# A nanobody against an actinomycete monooxygenase

The binder covered a helical stretch of an antibiotic biosynthesis monooxygenase from Actinomycetes, along with a neighbouring strand and loops. This surface mixed hydrophobic side chains with amides and acids. All structures and binding effects described here were computed, not measured.

Target sequence: MPTVVATIWPKAEHRQAVVDVFRAVVPKVHEEDGCELYALHEADDRLVLVEQWTSGDALQAHLDGPTIVELNAGLNGRTERQADVVIMSPVPLGDPGKGVVVG

Starting nanobody (VHH): EVQLVESGGGLVQPGGSLRLSCTTSTSLSNFYRLGWYRQAPGKQRELVASILGETITKYADSMKGRFTISRDNARNTVFLEMNNLTTEDTAVYYCNAKSLYPPSPKSEYWGQGTQVTVSS

A model of the two together, with the target as the first chain:
């Protein structure tokens, strides 16, 4: 059950435009098979997605799918650098409600 | 320009082992997926093994337990360790890499391939 953290660095003048791209795309990602969590977060200079997928196959289908094509098209020219994508496996520790990312 | 270069192919007897290497011209961290494919004469190219991110591996059913994909980030190299080879494993083996948002116009890259021949 992979967990993903993806970091996007919008150009300052395009930050709202990038958020608006996600406003259009996020509901579509939530309809994809195996999407357990796809949650956009803001920090001072970056946006961060926290994601949970039921399987590596579901994540692979998402990454090869039309929502990623739409996202990349909307972000083109609007970011400081290439997005950083970290794909992780949970290390379940302590209380299951607090020790793993839940959707 | 991203380049992938395979090596380590050759002739091996049935039951033997080989280790294939794929060296990339850029950091492996630029790719969300790294993999090995193969194409036997007269057949379609097929997945052998892939790594999604750092640790999530997938193997074609017929390779499970015999083949191991791994990566060495320091050397920008992806490996395929192949054990207990049979004549059905004879093929050209290709390294493959995908990036999510490229610094270039391409998002998928292929090597030239390395020949593996399993025969007595």
């Amino acid at each position: 059950m992979p967990t993903v953290v993806a970091t996007i660095w919008p150009k300052a003048e395009h930050r709202q435009a990038v958020v608006d791209v996600f406003r259009a795309v996020v509901p579509k990602v939530h309809e994809e098979d195996g999407c357990e969590l796809y949650a956009l977060h803001e920090a001072d200079d970056r946006l961060v997605l926290v994601e949970q997928w039921t399987s590596g196959d579901a994540l692979q289908a998402h990454l090869d799918g039309p929502t990623i094509v739409e996202l990349n098209a909307g972000l083109n020219g609007r970011t400081e650098r290439q997005a950083d994508v970290v794909i992780m496996s949970p290390v379940p520790l302590g209380d299951p409600g607090k020790g793993v990312v839940v959707g | 320009e991203v380049q992938l270069v395979e090596s380590g192919g050759g002739l091996v007897q049935p039951g033997g082992s080989l280790r294939l290497s794929c060296t990339t011209s850029t950091s492996l961290s630029n790719f969300y997926r790294l993999g090995w494919y193969r194409q036997a004469p007269g057949k379609q190219r097929e997945l052998v093994a892939s790594i999604l991110g750092e640790t999530i591996t997938k193997y074609a059913d017929s390779m499970k337990g015999r083949f191991t994909i791994s990566r060495d980030n320091a050397r920008n190299t992806v490996f395929l360790e192949m054990n207990n080879l049979t004549t059905e494993d004879t093929a050209v083996y290709y390294c493959n890499a995908k990036s999510l948002y490229p610094p270039s116009p391409k998002s998928e890259y292929w090597g030239q391939g390395t020949q593996v021949t399993v025969s007595s």

Numbering ran sequentially along each chain, without an antibody scheme. In the starting model, binder Y32, R33 and K98 converged on target D64, and binder K58 paired with target D57. Binder L52 in CDR2 and L100 in CDR3 supplied hydrophobic packing. Each trial was made from, and compared with, the best design so far, called the working design.

## The helical face and its CDR3 edge

In trial 1, L100→F left predicted affinity flat. The leucine had packed against target L63, I68 and V85, with a backbone hydrogen bond to N72. Phenylalanine kept only L63 and V85, so the other contacts appeared dispensable or compensated. The change was not kept.

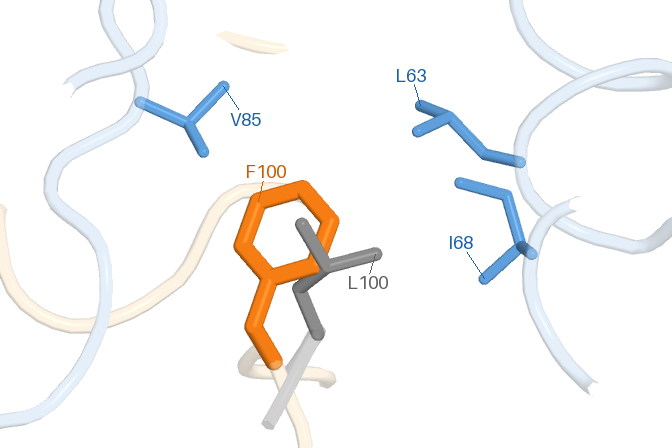
L100→F beside target L63, I68 and V85, with the old side chain gray, the new one orange and target residues blue. In every panel, a dashed line is a polar contact in that particular model; a bond that most other predictions lack is treated as absent in the text.

Trial 2 made R33→S in CDR1, which kept computed affinity about the same. Arginine had packed against and hydrogen-bonded to target Q60 and formed a salt bridge with D64, whereas serine only grazed Q60. New packing of binder P102 on target L75 and N76 may have offset the loss. R33 stayed.

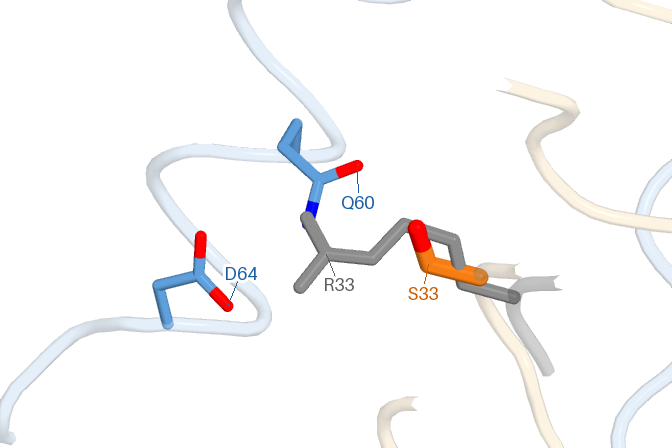
R33→S beside target Q60 and D64.

When trial 3 introduced Y101→F, P103→R and K106→N, predicted binding was essentially unchanged. Without its hydroxyl, ring 101 moved from target N72 to Q82, A83 and V85. Residue 103 traded a faint contact with target Q82 for one with N76, and 106 had no stable partner either way. The set was not adopted.

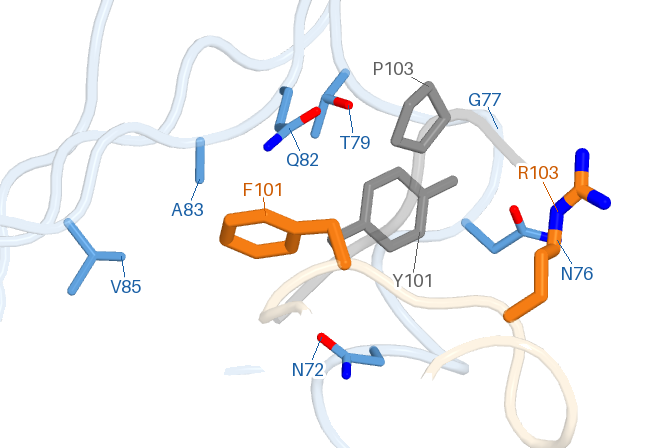
Y101→F and P103→R among target N72, N76, Q82, A83 and V85.

## CDR2 and the neighbouring loops

With L52→F, in trial 4, the binder was expected to bind less avidly. Leucine had fitted against target G56, L59 and I87, where helix and strand adjoined. The variant could not be placed reliably, so its contacts were unknown, but a rigid ring may have been too bulky there.

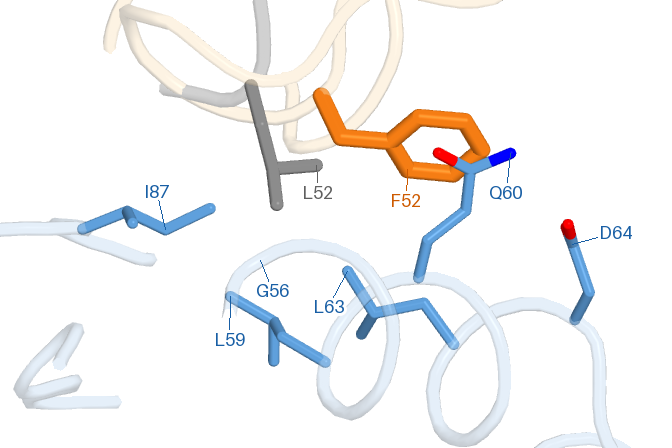
L52→F with target G56, L59, Q60 and I87.

Trial 5 combined N30→Q, R33→A and G53→F, and the modelled variant was seemingly a weaker binder. Previously, the backbone of binder N30 had hydrogen-bonded to target Q82, R33 had held Q60 and D64, and G53 had skimmed I87. No dependable arrangement emerged, and no single change could be blamed.

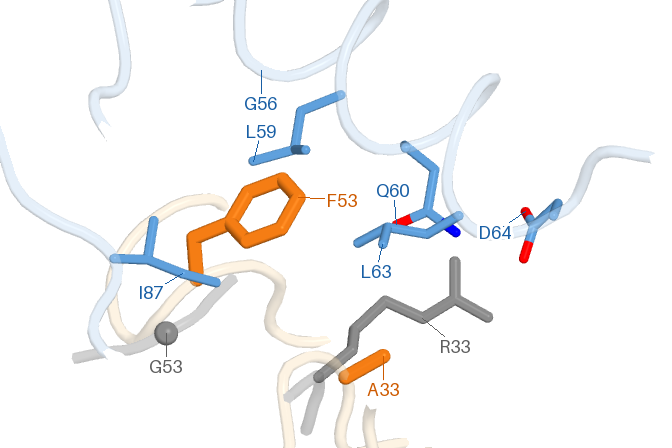
G53→F and R33→A near target Q60, D64 and I87.

Versus the working design, trial 6's Y101→L variant was predicted to bind about equally well. Leucine lay against target Q82 instead of N72, and binder L100 lost target I68. An aromatic ring seemed unnecessary at 101, though tyrosine was retained.

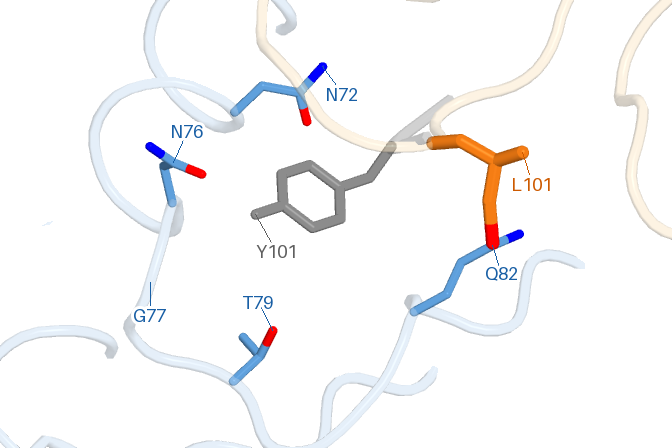
Y101→L with target N72 and Q82.

In trial 7, R33→G with L52→G sent predicted affinity sharply down. The changes removed the side chains that had met target Q60 and D64 and covered G56, L59 and I87, leaving no trustworthy model of the complex. Lost packing and floppier loops were both plausible causes.

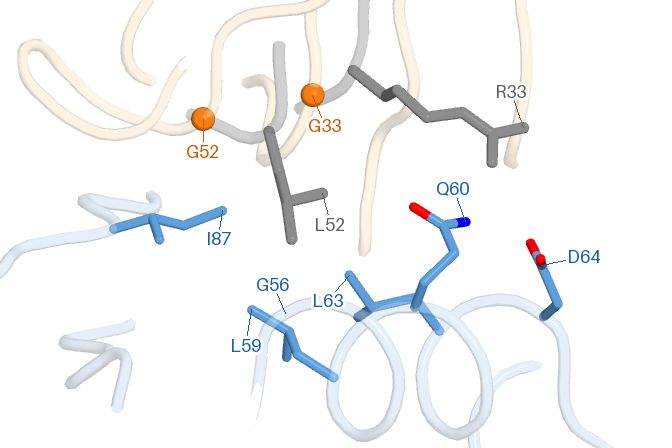
L52→G and R33→G facing target G56, L59, Q60, D64 and I87.

Trial 8 made T55→S and Y101→E, which kept computed affinity level. Either side chain at binder 55 only brushed target S89. Glutamate 101 lay on target Q82 instead of N72, and binder L100 again lost target I68. Even a charge seemed tolerated at 101, but neither change was kept.

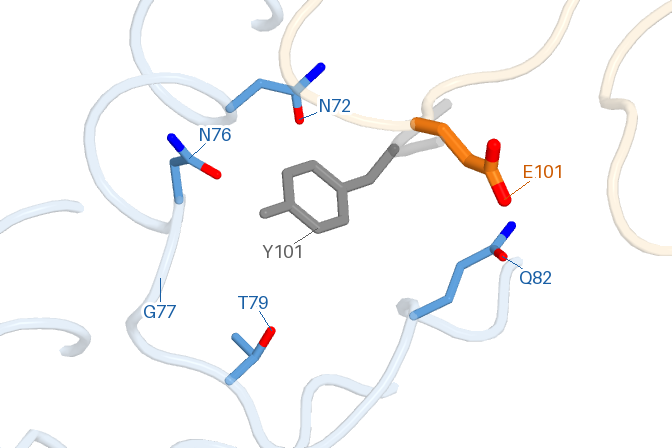
Y101→E with target N72 and Q82.

When trial 9 introduced G53→A and S99→T, predicted binding weakened. The original residues had made only glancing contact with target I87 and Q82, respectively, and the variant's placement was uncertain. Contacts did not explain the loss; an extra methyl group might have disturbed either loop's shape.

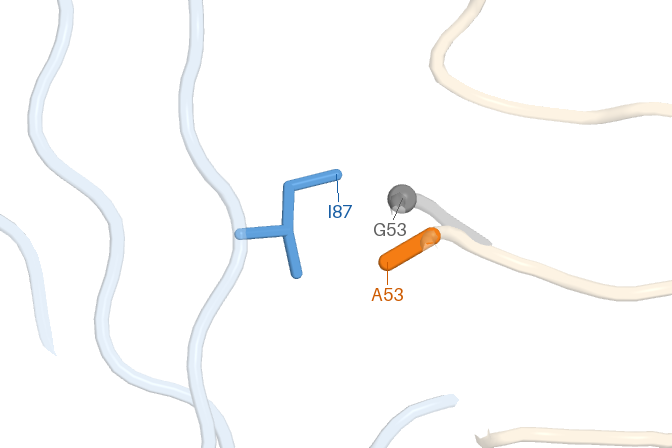
G53→A beside target I87.

With T55→K, in trial 10, the binder was expected to bind much as before. Lysine gave up threonine's slight contact with target S89, while binder Y101 gained a hydrogen bond to the backbone of target L75. As in trial 8, position 55 looked peripheral, and threonine stayed.

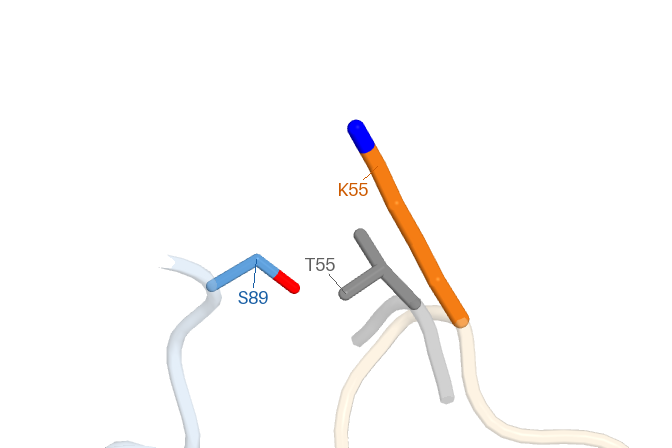
T55→K beside target S89.

Trial 11 paired L52→F with P105→S, and the modelled variant appeared to bind more weakly. It had no reliable placement to compare with leucine's fit on target G56, L59 and I87. Binder P105 had made no lasting contact, and trial 4 suggested that the phenylalanine sufficed to explain the loss.

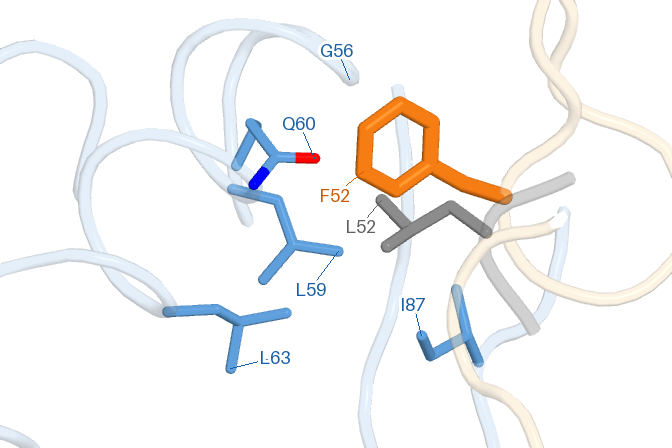
L52→F among target G56, L59, L63 and I87.

Versus the working design, trial 12's variant with G53→P and P103→V was predicted to be the weaker binder. The old residues had lightly touched target I87 and Q82, respectively, and the new contacts could not be established. Proline restricts the backbone, so adding it to CDR2 or removing it from CDR3 could have reshaped a loop.

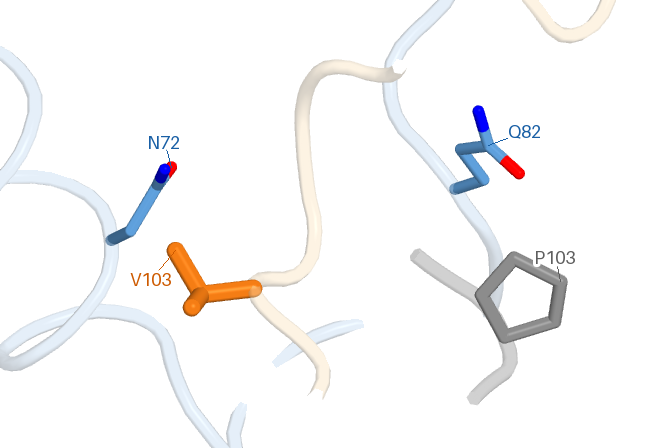
P103→V near target N72 and Q82, with the variant laid onto the earlier design's pose.

## The loops around target L63 and V85

In trial 13, Y32→R, G53→A and L100→V took predicted affinity far down. Binder Y32 had packed on target L63 and hydrogen-bonded to D64, G53 had bordered I87, and L100 had covered L63, I68 and V85. The variant gave no credible complex. Poorer hydrophobic cover over L63 was one possible cause, inseparable from the loss of glycine.

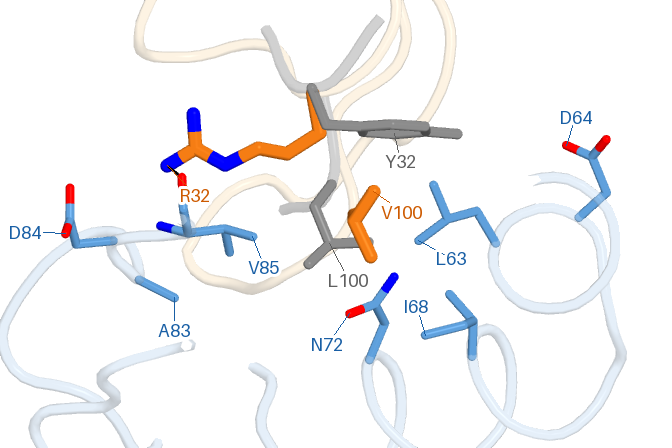
L100→V and Y32→R around target L63, D64, I68 and V85.

Trial 14 made R33→L, Y101→F and P103→R, which raised computed affinity greatly. Leucine 33 kept the packing on target Q60 while giving up arginine's hydrogen bond and salt bridge. Ring 101 moved from target N72 onto Q82, A83 and V85, and residue 103 lost its faint contact with Q82. Binder L52 gained target Q60, while L100 lost I68. Nonpolar packing on helix and strand may have outweighed an exposed salt bridge, which must compete with water. All three changes entered the working design.

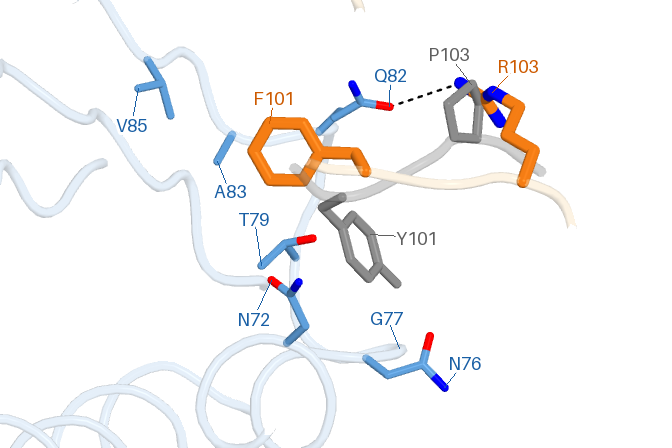
Y101→F and P103→R with target N72, Q82, A83 and V85.

When trial 15 introduced N30→F, L52→Y and L100→R, predicted binding was greatly weakened. Binder N30 had only grazed target Q82, but L52 had packed on G56, L59, Q60 and I87, and L100 on L63 and V85. No reliable placement remained. Another ring at 52 echoed trial 4, and a charge at 100 may have suited its nonpolar partners poorly.

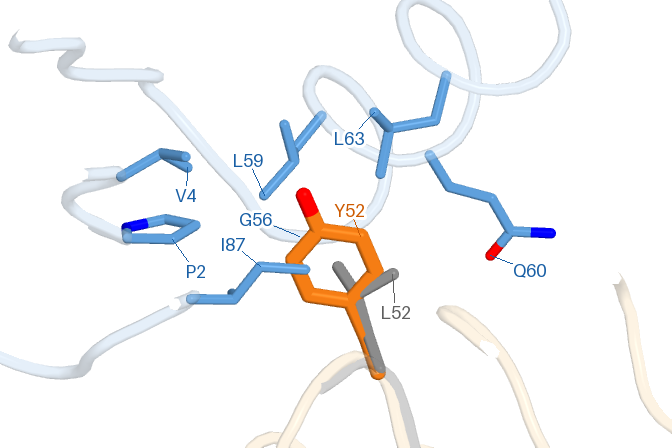
L52→Y near target G56, L59, Q60 and I87, with the variant laid onto the earlier design's pose.

## Outer CDR3 and the surroundings of target D64

With K106→N, in trial 16, the binder was expected to bind more avidly, and the change was carried forward. Neither residue touched the target consistently, so contacts did not explain the gain. The working design now differed from the neutral trial 3 variant only by R33→L, which pointed to a benefit from that leucine in this background.

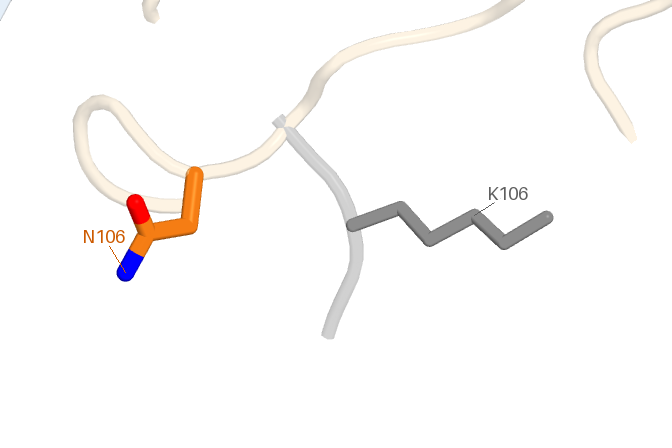
K106→N, with the old binder laid onto the new pose and no target residue close enough to draw.

Trial 17 combined S104→T and S107→Y, and the modelled variant was seemingly a stronger binder. Both changes were kept. Neither serine had held the target; T104 also stayed clear, and Y107 merely brushed target D64. Binder R103, however, gained hydrogen bonds to the backbone of target L63 and D64 and packing on I68, while L52 lost I87 and L100 lost L63. The pair may have acted indirectly, positioning CDR3 so that arginine could donate to backbone carbonyls.

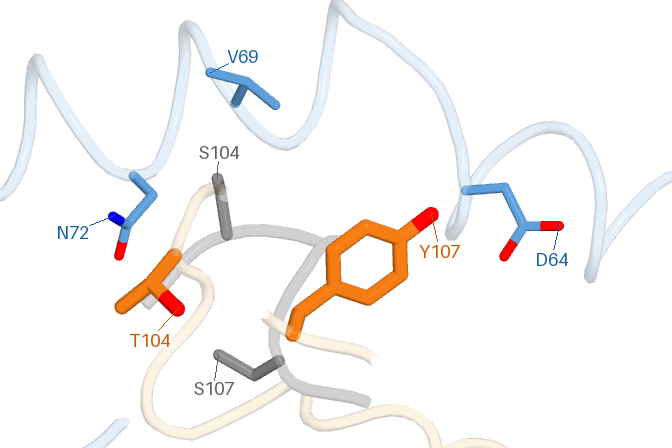
S104→T and S107→Y near target D64, V69 and N72.

Versus the working design, trial 18's variant with L33→E, K98→S and R103→K was predicted to be a far weaker binder. Glutamate 33 hydrogen-bonded to target Q60 but brought negative charge close to D64, just as serine 98 removed a salt bridge to that acid. Lysine 103 lay against target E80 and R81, away from arginine's site on L63, D64, I68 and N72. The binder shifted, and its Y32 lost the hydrogen bond to D64. Disruption around D64 was a likely shared cause, and the changes were dropped.

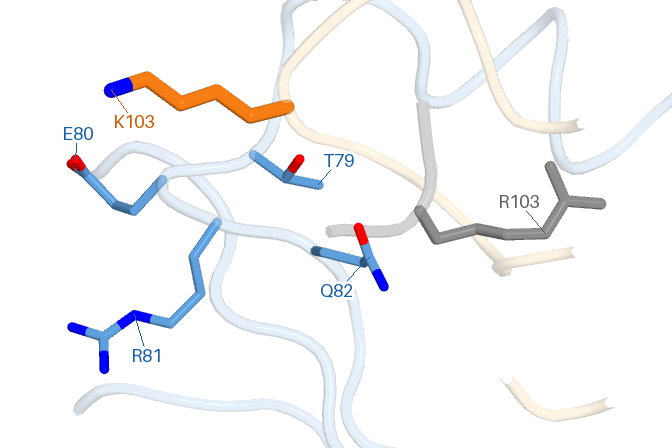
R103→K near target T79, E80, R81 and Q82, with the old binder laid onto the new pose.

## The whole interface

The best design came from trial 17 and was predicted to bind far better than the start. It carried R33→L, Y101→F, P103→R, S104→T, K106→N and S107→Y.

Final sequence: EVQLVESGGGLVQPGGSLRLSCTTSTSLSNFYLLGWYRQAPGKQRELVASILGETITKYADSMKGRFTISRDNARNTVFLEMNNLTTEDTAVYYCNAKSLFPRTPNYEYWGQGTQVTVSS

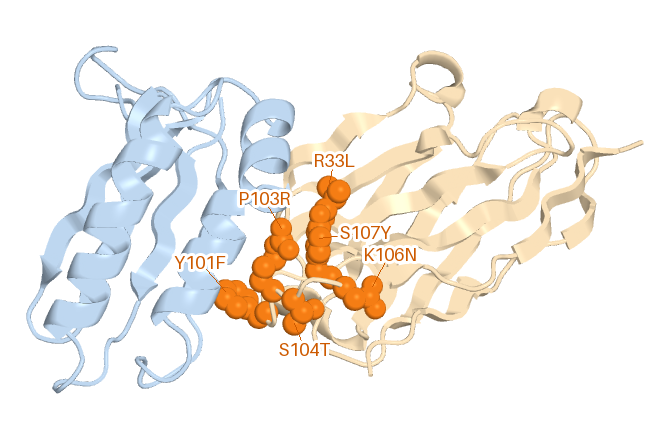
The final complex, with the target pale blue, the binder pale orange and side chains that differ from the start as orange spheres.

The predictions favored nonpolar packing across helix and strand: binder L33 on target Q60, L52 on G56, L59 and Q60, I56 on P2, L100 on V85, and F101 on Q82, A83 and V85. The target's acids were met by a hydrogen-bond donor and positive charges, with binder Y32 and K98 at D64 and K58 at D57. Binder N30 hydrogen-bonded to target Q82, and R103 reached the target backbone once T104 and Y107 were present. N106 helped without direct contact.

Binder positions 55 and 101 tolerated variety, and 100 accepted phenylalanine. The predictions favored leucine over an aromatic ring at 52. Less certainly, because these changes always came with others, they argued against replacing G53, putting glycine at 52, shrinking or charging L100, and stripping target D64 of its partners or placing an acid beside it.